# Variants of a minibinder against a bacterial NYN domain-containing protein

The target is a bacterial NYN domain-containing protein: MKIYAFIDSQNLNLAIKDSGWTLDFSRFFIYLKDKYKVSKTFLFIGYVAGNEALYTYLQKIGYVLVFKPTLEYKKEGERFTKGNVDAELVLHSMIEYPNYDKAIIVTGDGDFHCLIEYLEKQEKLLKLFIPNSRKFSALLRRFRRYFIFVSNLENKLSKLKERE

The starting minibinder: MAGALRRVRGAYEQLDSLSPEDQRRVLDFLEEQLPEIRELVRAEGPGSPEAQELLREIDELEAQVRAAMARQ

In silico complex, binder last:
């Protein structure tokens, strides 16, 4: 059985920081591989100039990074980065479709409900990892039998490992 | 619903960069999912200008998808 994971990195990282801790991406990779036997882990991430050491680190762990061009602009004095990372997640989950038997989707964003429903109907949904158990789209609630709450995994996935 | 439509339209906009087999798979996904998005938009109240614009975009994208499928 081939199991792939598709990760909405911004949604995951922001939600875990909102939960009060920092995700260790190396521990998360190993968690997916060991517990769920994931053979490929795709991380959908916007490209930001200056972050090349981070991207090298993630690739060295084993993530398959999928970048999209970032359209940056300022509005109302606030800086923000625009990317098509969410379109890429849908696109690549379909491109890889013949290569996996089951998929894990990591997001709490309801904009992915069509993809999640499609995978469920095709019997290709293994788990839906919800980054924050207290804050996720109501559109995803009907998939609750697939839920794994990342926010409940701090002891296994937190970046800090010294003293305690 | 606008975010969900944007996701699936984005996949369509990259269609030409895919192999013919991948194009067919993406098109089949889009054809199945666009009616579902339409029903959710209608359930949220189709009278608003925002909902009417979304329904028009869905109709346009469905036509594009079917035309692309016919070229397969």
């Amino acid at each position: 059985m081939k199991i792939y994971a598709f990760i909405d990195s911004q949604n995951l990282n922001l939600a875990i920081k909102d939960s009060g801790w920092t995700l260790d991406f190396s521990r998360f990779f190993i968690y997916l591989k060991d517990k769920y036997k994931v053979s490929k882990t795709f991380l959908f991430i916007g490209y930001v100039a200056g972050n090349e050491a981070l991207y090298t680190y993630l690739q060295k762990i084993g993530y398959v990074l999928v970048f999209k061009p970032t359209l940056e602009y300022k509005k109302e004095g606030e800086r923000f980065t625009k990317g098509n990372v969410d379109a890429e997640l849908v696109l690549h989950s379909m491109i890889e479709y013949p290569n996996y038997d089951k998929a894990i989707i990591v997001t709490g964003d309801g904009d992915f409900h069509c993809l999640i429903e499609y995978l469920e109907k095709q019997e290709k949904l293994l788990k839906l990892f919800i980054p924050n158990s207290r804050k996720f789209s109501a559109l995803l609630r009907r998939f609750r039998r697939y839920f794994i709450f990342v926010s409940n995994l701090e002891n296994k996935l937190s970046k800090l490992k010294e003293r305690e | 619903m606008a975010g969900a439509l944007r996701r699936v339209r984005g996949a369509y906009e990259q269609l030409d960069s895919l192999s013919p087999e991948d194009q067919r798979r993406v098109l089949d996904f889009l054809e199945e999912q666009l009616p579902e998005i339409r029903e959710l938009v209608r359930a949220e109240g189709p009278g608003s200008p925002e909902a009417q614009e979304l329904l028009r975009e869905i109709d346009e994208l469905e036509a594009q998808v079917r035309a692309a499928m016919a070229r397969q």

Every structure and outcome here is a computer prediction, and none is a laboratory measurement.

1. We begin in the binder's first helix with Arg7Lys. The arginine lies against the target's Phe112 and forms salt bridges with its Asp86, Asp109 and Asp111. Computed binding goes up, making this variant the running best. Lysine keeps those contacts except for Asp109. A positive charge suits this acidic patch, but the contacts don't explain why lysine does better.

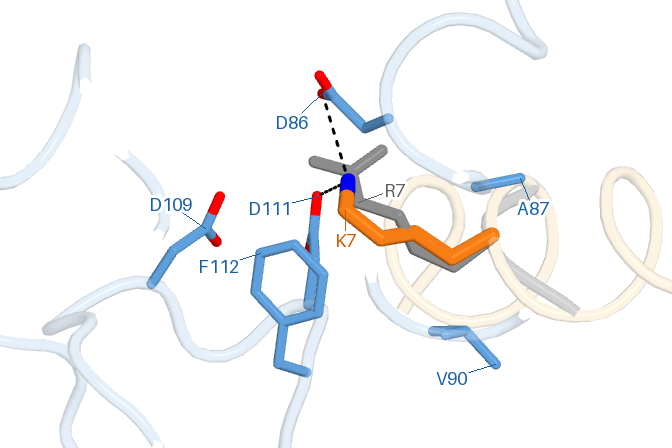
Arg7Lys, with the old side chain gray, the new one orange and target residues blue, including Asp86, Asp109 and Asp111. In every panel, a dashed line is a polar contact in that particular model; the text counts only contacts that most of the models share.

2. In the second helix we have Glu36Arg. The glutamate pairs with target Lys121 but sits near the like charge of target Glu117. Computed binding rises, and the replacement is kept. Arginine forms a salt bridge with Glu117, which may help in this setting, although it also brings positive charge near the target's Lys121 and Arg142.

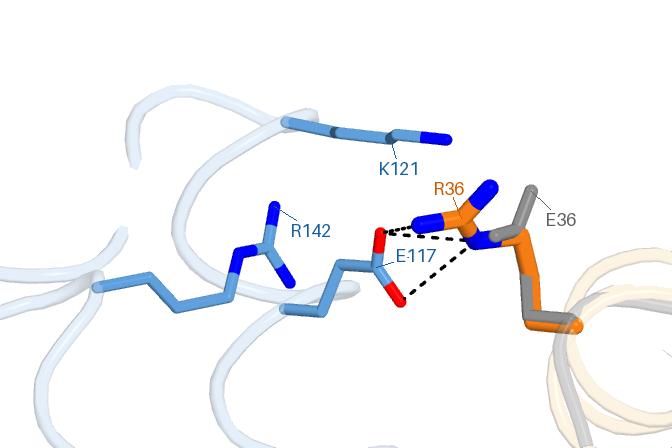
Glu36Arg beside target Glu117, Lys121 and Arg142.

3. Next door, Ile37Leu changes a residue resting on target Cys114. Computed binding goes up sharply, so leucine stays. It still touches Cys114, and binder Val8 now does too. Moving the side chain's branch away from the backbone may improve the fit, and leucine generally favors helices more than isoleucine does.

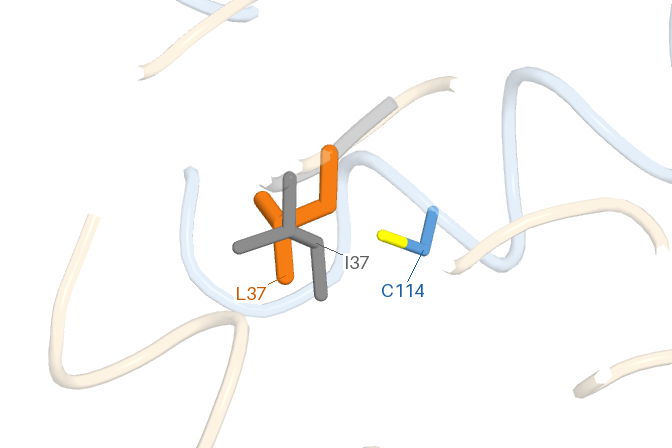
Ile37Leu with target Cys114.

4. Arg25Lys sits early in the second helix, where arginine hydrogen-bonds to the backbone of target Met94 and leans on target Tyr97 and Pro98. Computed binding goes down, and we keep arginine. Lysine touches the target's Met94, Ile95 and Pro98 and bonds to the Ile95 backbone, while binder Val26 loses Met94. That shifted arrangement may be less favorable, though the cause is uncertain.

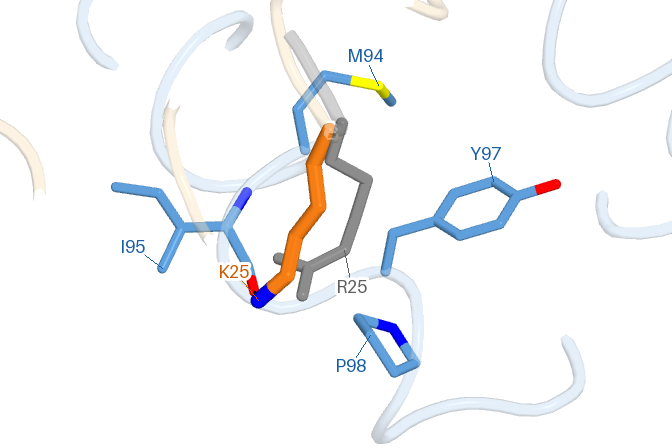
Arg25Lys among target Met94, Ile95, Tyr97 and Pro98.

5. Now take Arg25Trp, Val26Ser and Gln33Arg together, all in the second helix. Arg25 meets target Met94, Tyr97 and Pro98, Val26 touches Met94, and Gln33 lies against target Cys114 and Tyr118. Computed binding falls steeply, and the running best stands. The variant has no reliable placement on the target. Losing the nonpolar valine could contribute, but we cannot separate the replacements.

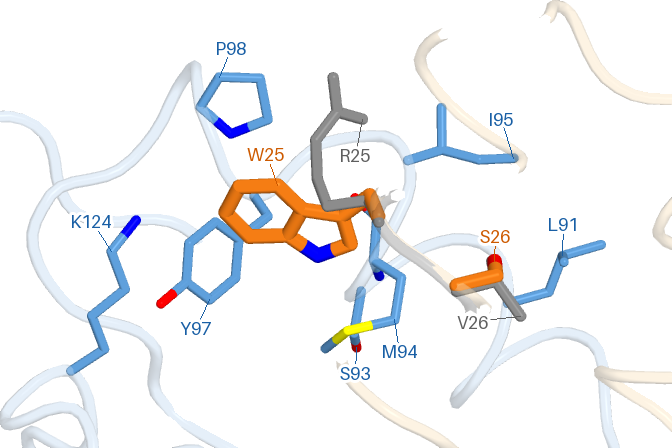
Arg25Trp and Val26Ser laid onto the earlier design's pose, near target Met94, Tyr97 and Pro98.

6. Gln14Ile, Phe29Ile and Gln33Lys span the first and second helices. Gln14 hydrogen-bonds to target Glu88 and touches target Leu91. Phe29 nestles among the target's Val90, Met94, Cys114, Leu115 and Tyr118, sharing Cys114 and Tyr118 with binder Gln33. The result is a large drop in computed binding, and none is kept. The binder's position is too uncertain to read contacts, but removing the aromatic ring is one plausible cause.

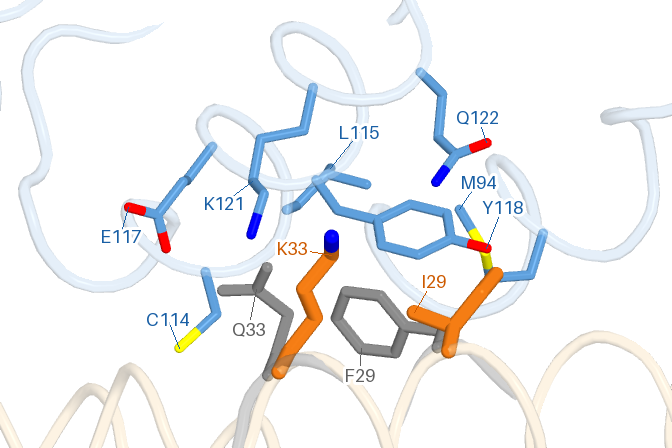
Phe29Ile and Gln33Lys overlaid on the earlier pose, with target Met94, Cys114, Leu115 and Tyr118.

7. Arg25Ile replaces the arginine that bonds to the target's Met94 backbone and touches its Tyr97 and Pro98. Computed binding holds about level, so the running best is unchanged. Isoleucine lies against those same residues, while binder Val26 loses Met94 and binder Leu40 loses target His113. Nonpolar contact may make up for what is lost.

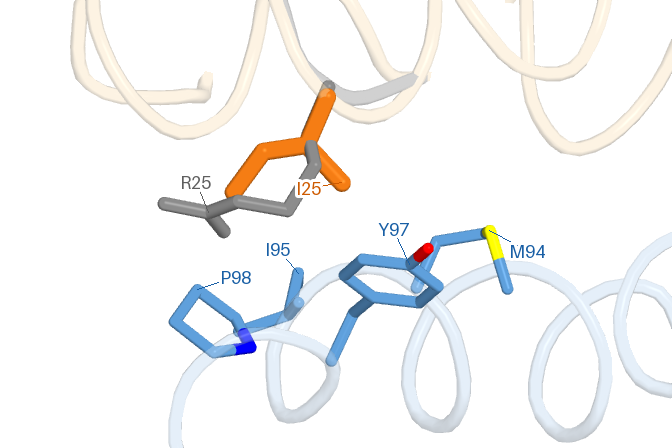
Arg25Ile beside target Met94, Tyr97 and Pro98.

8. Arg25Ser puts a small polar residue at that same spot by target Met94, Tyr97 and Pro98. Computed binding hardly moves, and arginine remains. Serine touches only Met94, keeping the backbone bond. The Val26 and Leu40 contacts lapse again, as does binder Gln14's bond to target Glu88. Apparently position 25 needs neither length nor charge.

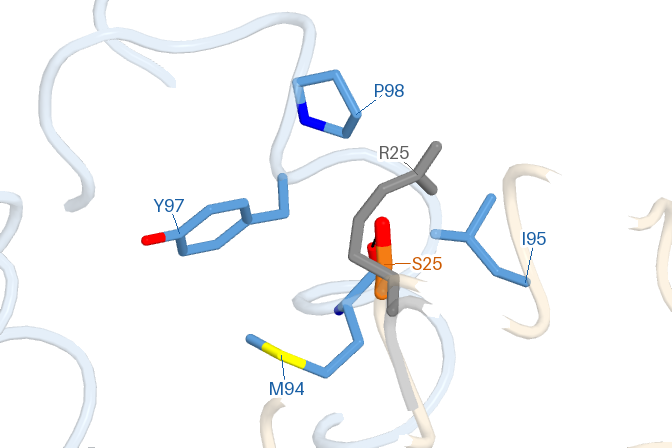
Arg25Ser with target Met94, Ile95, Tyr97 and Pro98.

9. Consider Ala4Ser in the first helix with Asp22Thr and Gln33Ala in the second. Ala4 touches target Asp111 and bonds to it through the binder backbone, Asp22 meets target Ile95, and Gln33 meets target Cys114 and Tyr118. Computed binding goes up, and all three are carried forward. Ser4 keeps the backbone bond and adds a hydrogen bond to target His113, Thr22 reaches target Met94 as well as Ile95, and Ala33 keeps Cys114. Binder Arg25 moves its hydrogen bond from Met94 to Tyr118. The added bond or the removal of a charge beside Ile95 could help, but neither is tested alone.

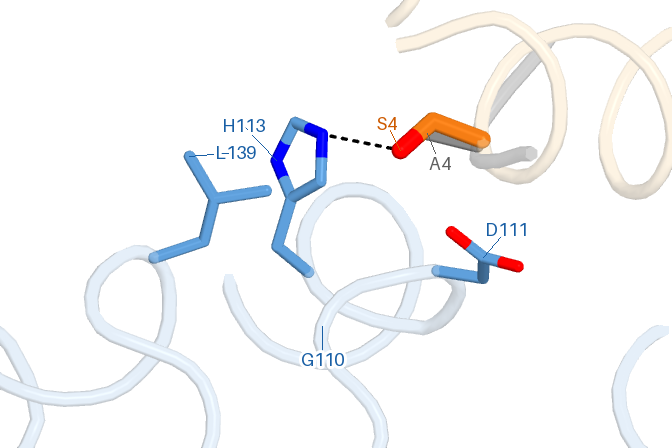
Ala4Ser near target Asp111, His113 and Leu139.

10. We return to Arg25Ile, with the arginine now touching target Met94, Tyr97 and Tyr118 and hydrogen-bonding to the last. There is little change in computed binding, and the replacement is not adopted. Isoleucine rests on target Met94, Tyr97 and Pro98, and binder Asp28 also lets go of Tyr118. These polar links to the tyrosine seem dispensable.

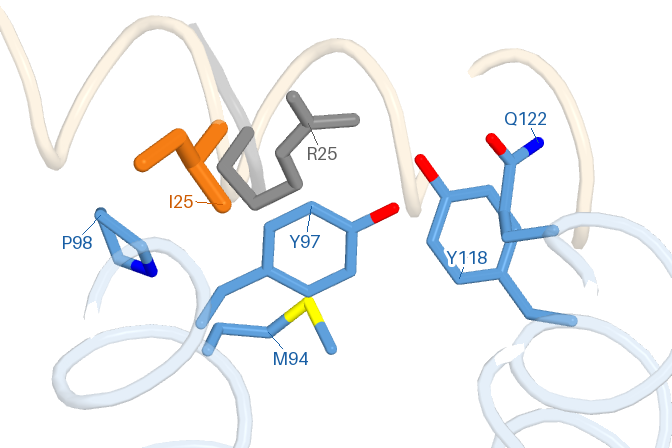
Arg25Ile among target Met94, Tyr97, Pro98 and Tyr118.

11. Val8Pro and Ala11Gly in the first helix come with Asp28His in the second. Val8 grazes target Cys114, Ala11 brushes target Ala87, Val90 and Leu91, and Asp28 hydrogen-bonds to target Tyr118. Computed binding plunges, so we set the variant aside. No dependable complex emerges. Proline and glycine both tend to destabilize helices, so a disrupted first helix is a reasonable guess.

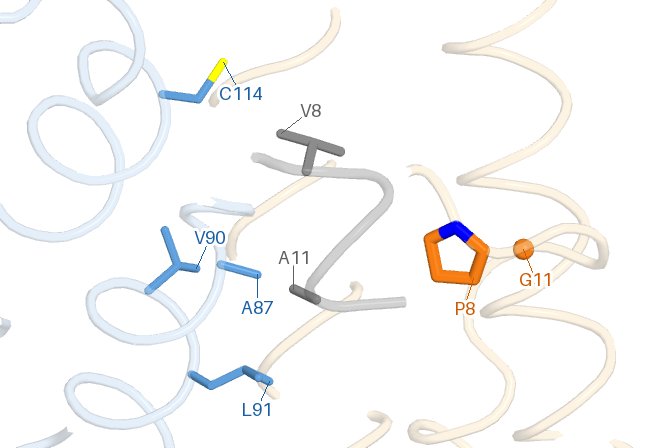
Ala11Gly and Val8Pro placed on the earlier pose, by target Ala87, Val90, Leu91 and Cys114.

12. Next come Ala11Arg and, in the second helix, Glu32Asp and Leu40Lys. Ala11 lightly touches target Ala87, Val90 and Leu91, Glu32 meets target Tyr118 and pairs with target Lys121, and Leu40 skims target His113 and Leu139. Computed binding goes far down, leaving the running best in place. Asp32 keeps the salt bridge, Arg11 presses on Leu91, and Lys40 meets His113 near the positive target Arg142. Binder Gln14 loses Leu91, and binder Leu18 loses target Ile95. Crowding at position 11 and repulsion at 40 are both possible causes.

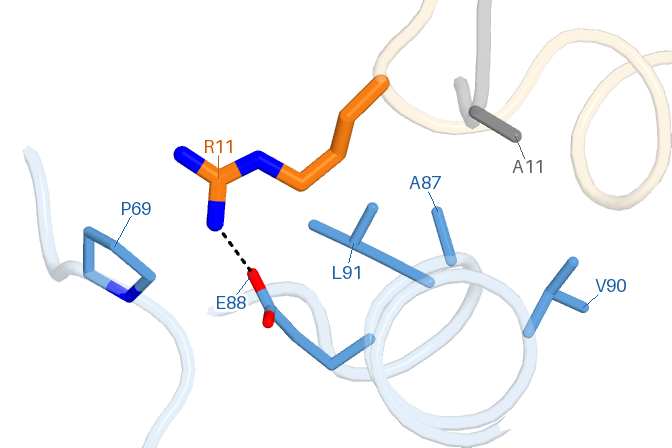
Ala11Arg facing target Ala87, Val90 and Leu91.

13. Val26Arg, Asp28Thr and Leu37Ala change second-helix residues that touch the target's Met94, Tyr118 and Cys114, respectively. Computed binding drops heavily, and none is retained. The prediction cannot place the binder with confidence. Adding charge at one nonpolar contact while shrinking another may be responsible.

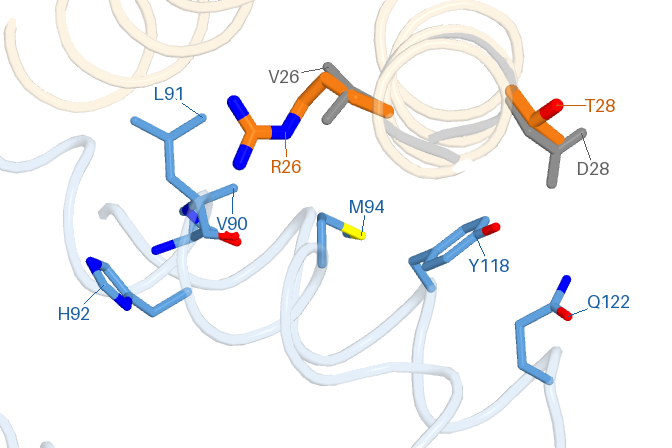
Val26Arg and Asp28Thr superimposed on the earlier pose, near target Met94 and Tyr118.

14. Here we combine Gly3Tyr, Ala11Ile and Arg36Met. Gly3, in the first helix, just reaches target Asp111, Ala11 grazes target Ala87, Val90 and Leu91, and Arg36 pairs with target Glu117. Down goes computed binding, and the running best holds. Ile11 makes fuller contact with the alanine's neighbors, Met36 touches target Cys114 and Glu117 without a salt bridge, and binder Ser4 loses its bond to target His113. The extra nonpolar contact does not appear to offset the other changes.

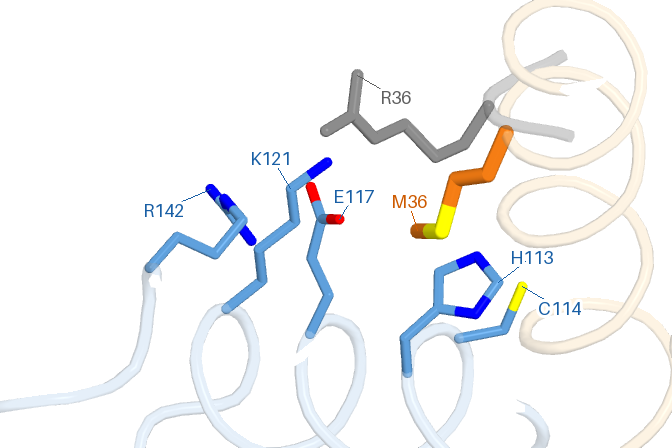
Arg36Met beside target Cys114, Glu117 and Arg142.

15. Gly3Tyr now comes alone, replacing the glycine that brushes target Asp111. Computed binding declines, so glycine stays. Tyrosine makes only glancing contact with Asp111, and binder Ser4 gains a hydrogen bond to it. These contacts don't explain the loss, but this replacement may account for some of the previous one.

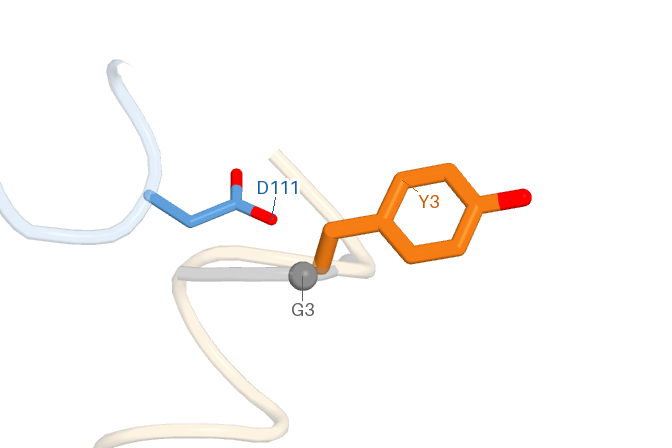
Gly3Tyr with target Asp111.

16. Arg36Glu restores the starting residue where arginine pairs with target Glu117 and sits near target Arg142. Computed binding is essentially unchanged, and we stay with arginine. Glutamate pairs with Arg142 and sits near Glu117, so either charge finds both attraction and repulsion. Arginine's earlier advantage seems to depend on the surrounding design.

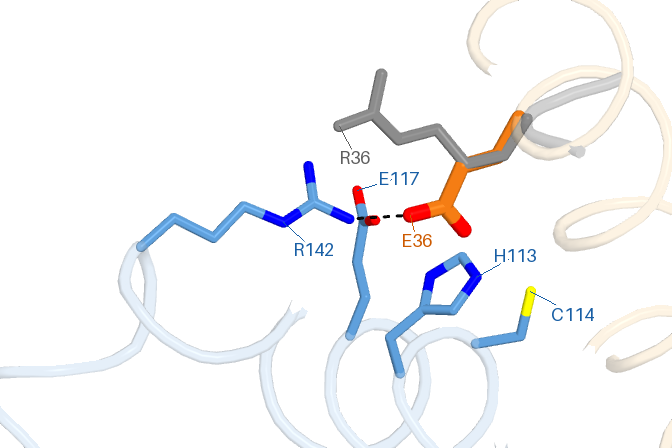
Arg36Glu near target Glu117 and Arg142.

17. Phe29Val replaces the ring lying among target Val90, Met94, Cys114, Leu115 and Tyr118. Computed binding goes down a long way, and phenylalanine is retained. Valine reaches only Met94 and Tyr118, so it is probably too small to fill this hydrophobic pocket. That also fits the variant containing Phe29Ile.

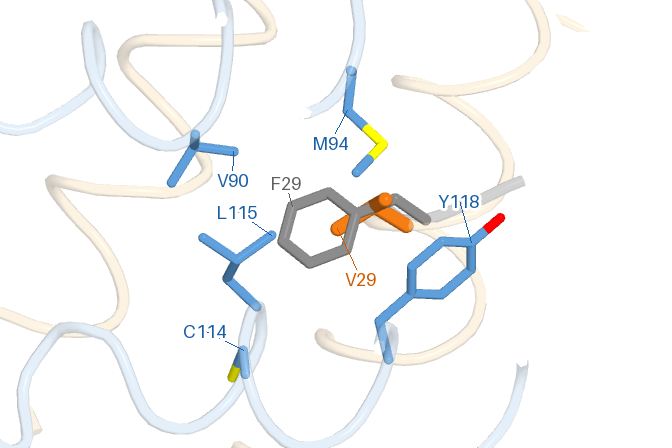
Phe29Val among target Val90, Met94, Cys114, Leu115 and Tyr118.

18. Ser4Tyr changes the residue that hydrogen-bonds to target His113 and, through its backbone, to target Asp111. We see a steep fall in computed binding and keep serine. Tyrosine preserves those bonds, touches target Cys114 and bonds to its backbone, but binder Leu37 loses Cys114. The ring may gain its contacts by displacing a more valuable one.

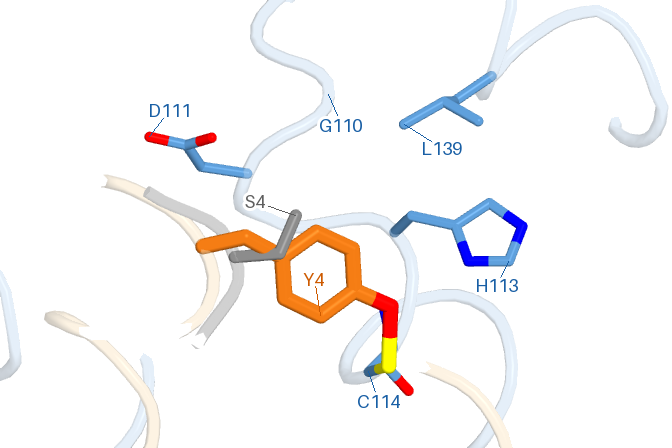
Ser4Tyr beside target Asp111, His113 and Cys114.

19. Val26Glu replaces the valine resting on target Met94. Computed binding drops sharply, and valine stays. No trustworthy pose is available, but burying a carboxylate against a nonpolar surface is likely costly. The earlier variants carrying serine or arginine here agree with a preference for a nonpolar residue.

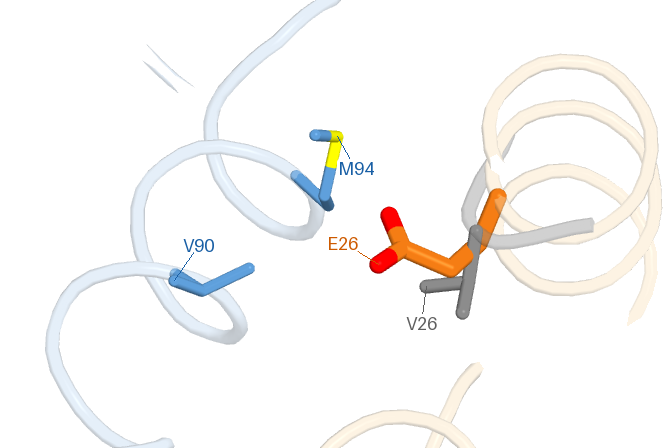
Val26Glu laid onto the earlier pose, with target Val90 and Met94.

The overall best is variant 9, carrying Ala4Ser, Arg7Lys, Asp22Thr, Gln33Ala, Glu36Arg and Ile37Leu. Its computed binding is far above that of the start, and its interface is predicted with confidence.

Its sequence: MAGSLRKVRGAYEQLDSLSPETQRRVLDFLEEALPRLRELVRAEGPGSPEAQELLREIDELEAQVRAAMARQ

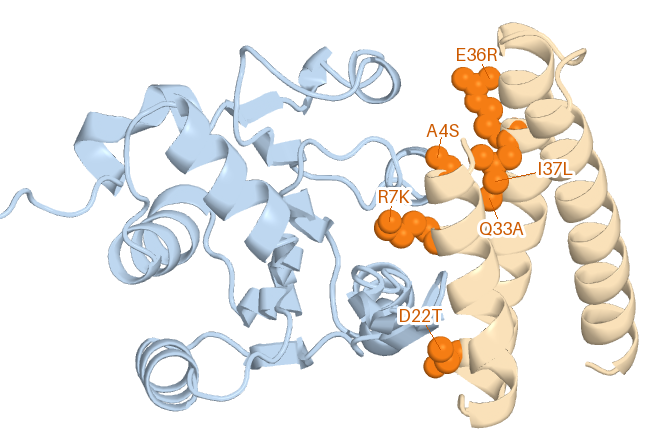
The final complex, with the target pale blue, the binder pale orange and side chains that differ from the start as orange spheres.

So what does this target want? The predictions favor a closely fitted hydrophobic center: a large ring at binder position 29 between target Met94 and Tyr118, a nonpolar residue such as valine at 26 against Met94, and leucine at 37 against target Cys114.

Around that center, they favor lysine at binder position 7, facing target Asp86 and Asp111, and a small residue at 4. Serine there, threonine at 22 and alanine at 33 are supported as a group. Binder position 25 accepts arginine, isoleucine or serine, though lysine fares worse, and 36 accepts either charge in the final setting.

The predictions argue against shrinking binder Phe29, putting a charge at 26, or adding tyrosine's bulk at 3 or 4. On the weaker evidence of combined replacements, they also discourage helix breakers in the first helix and large residues at 11.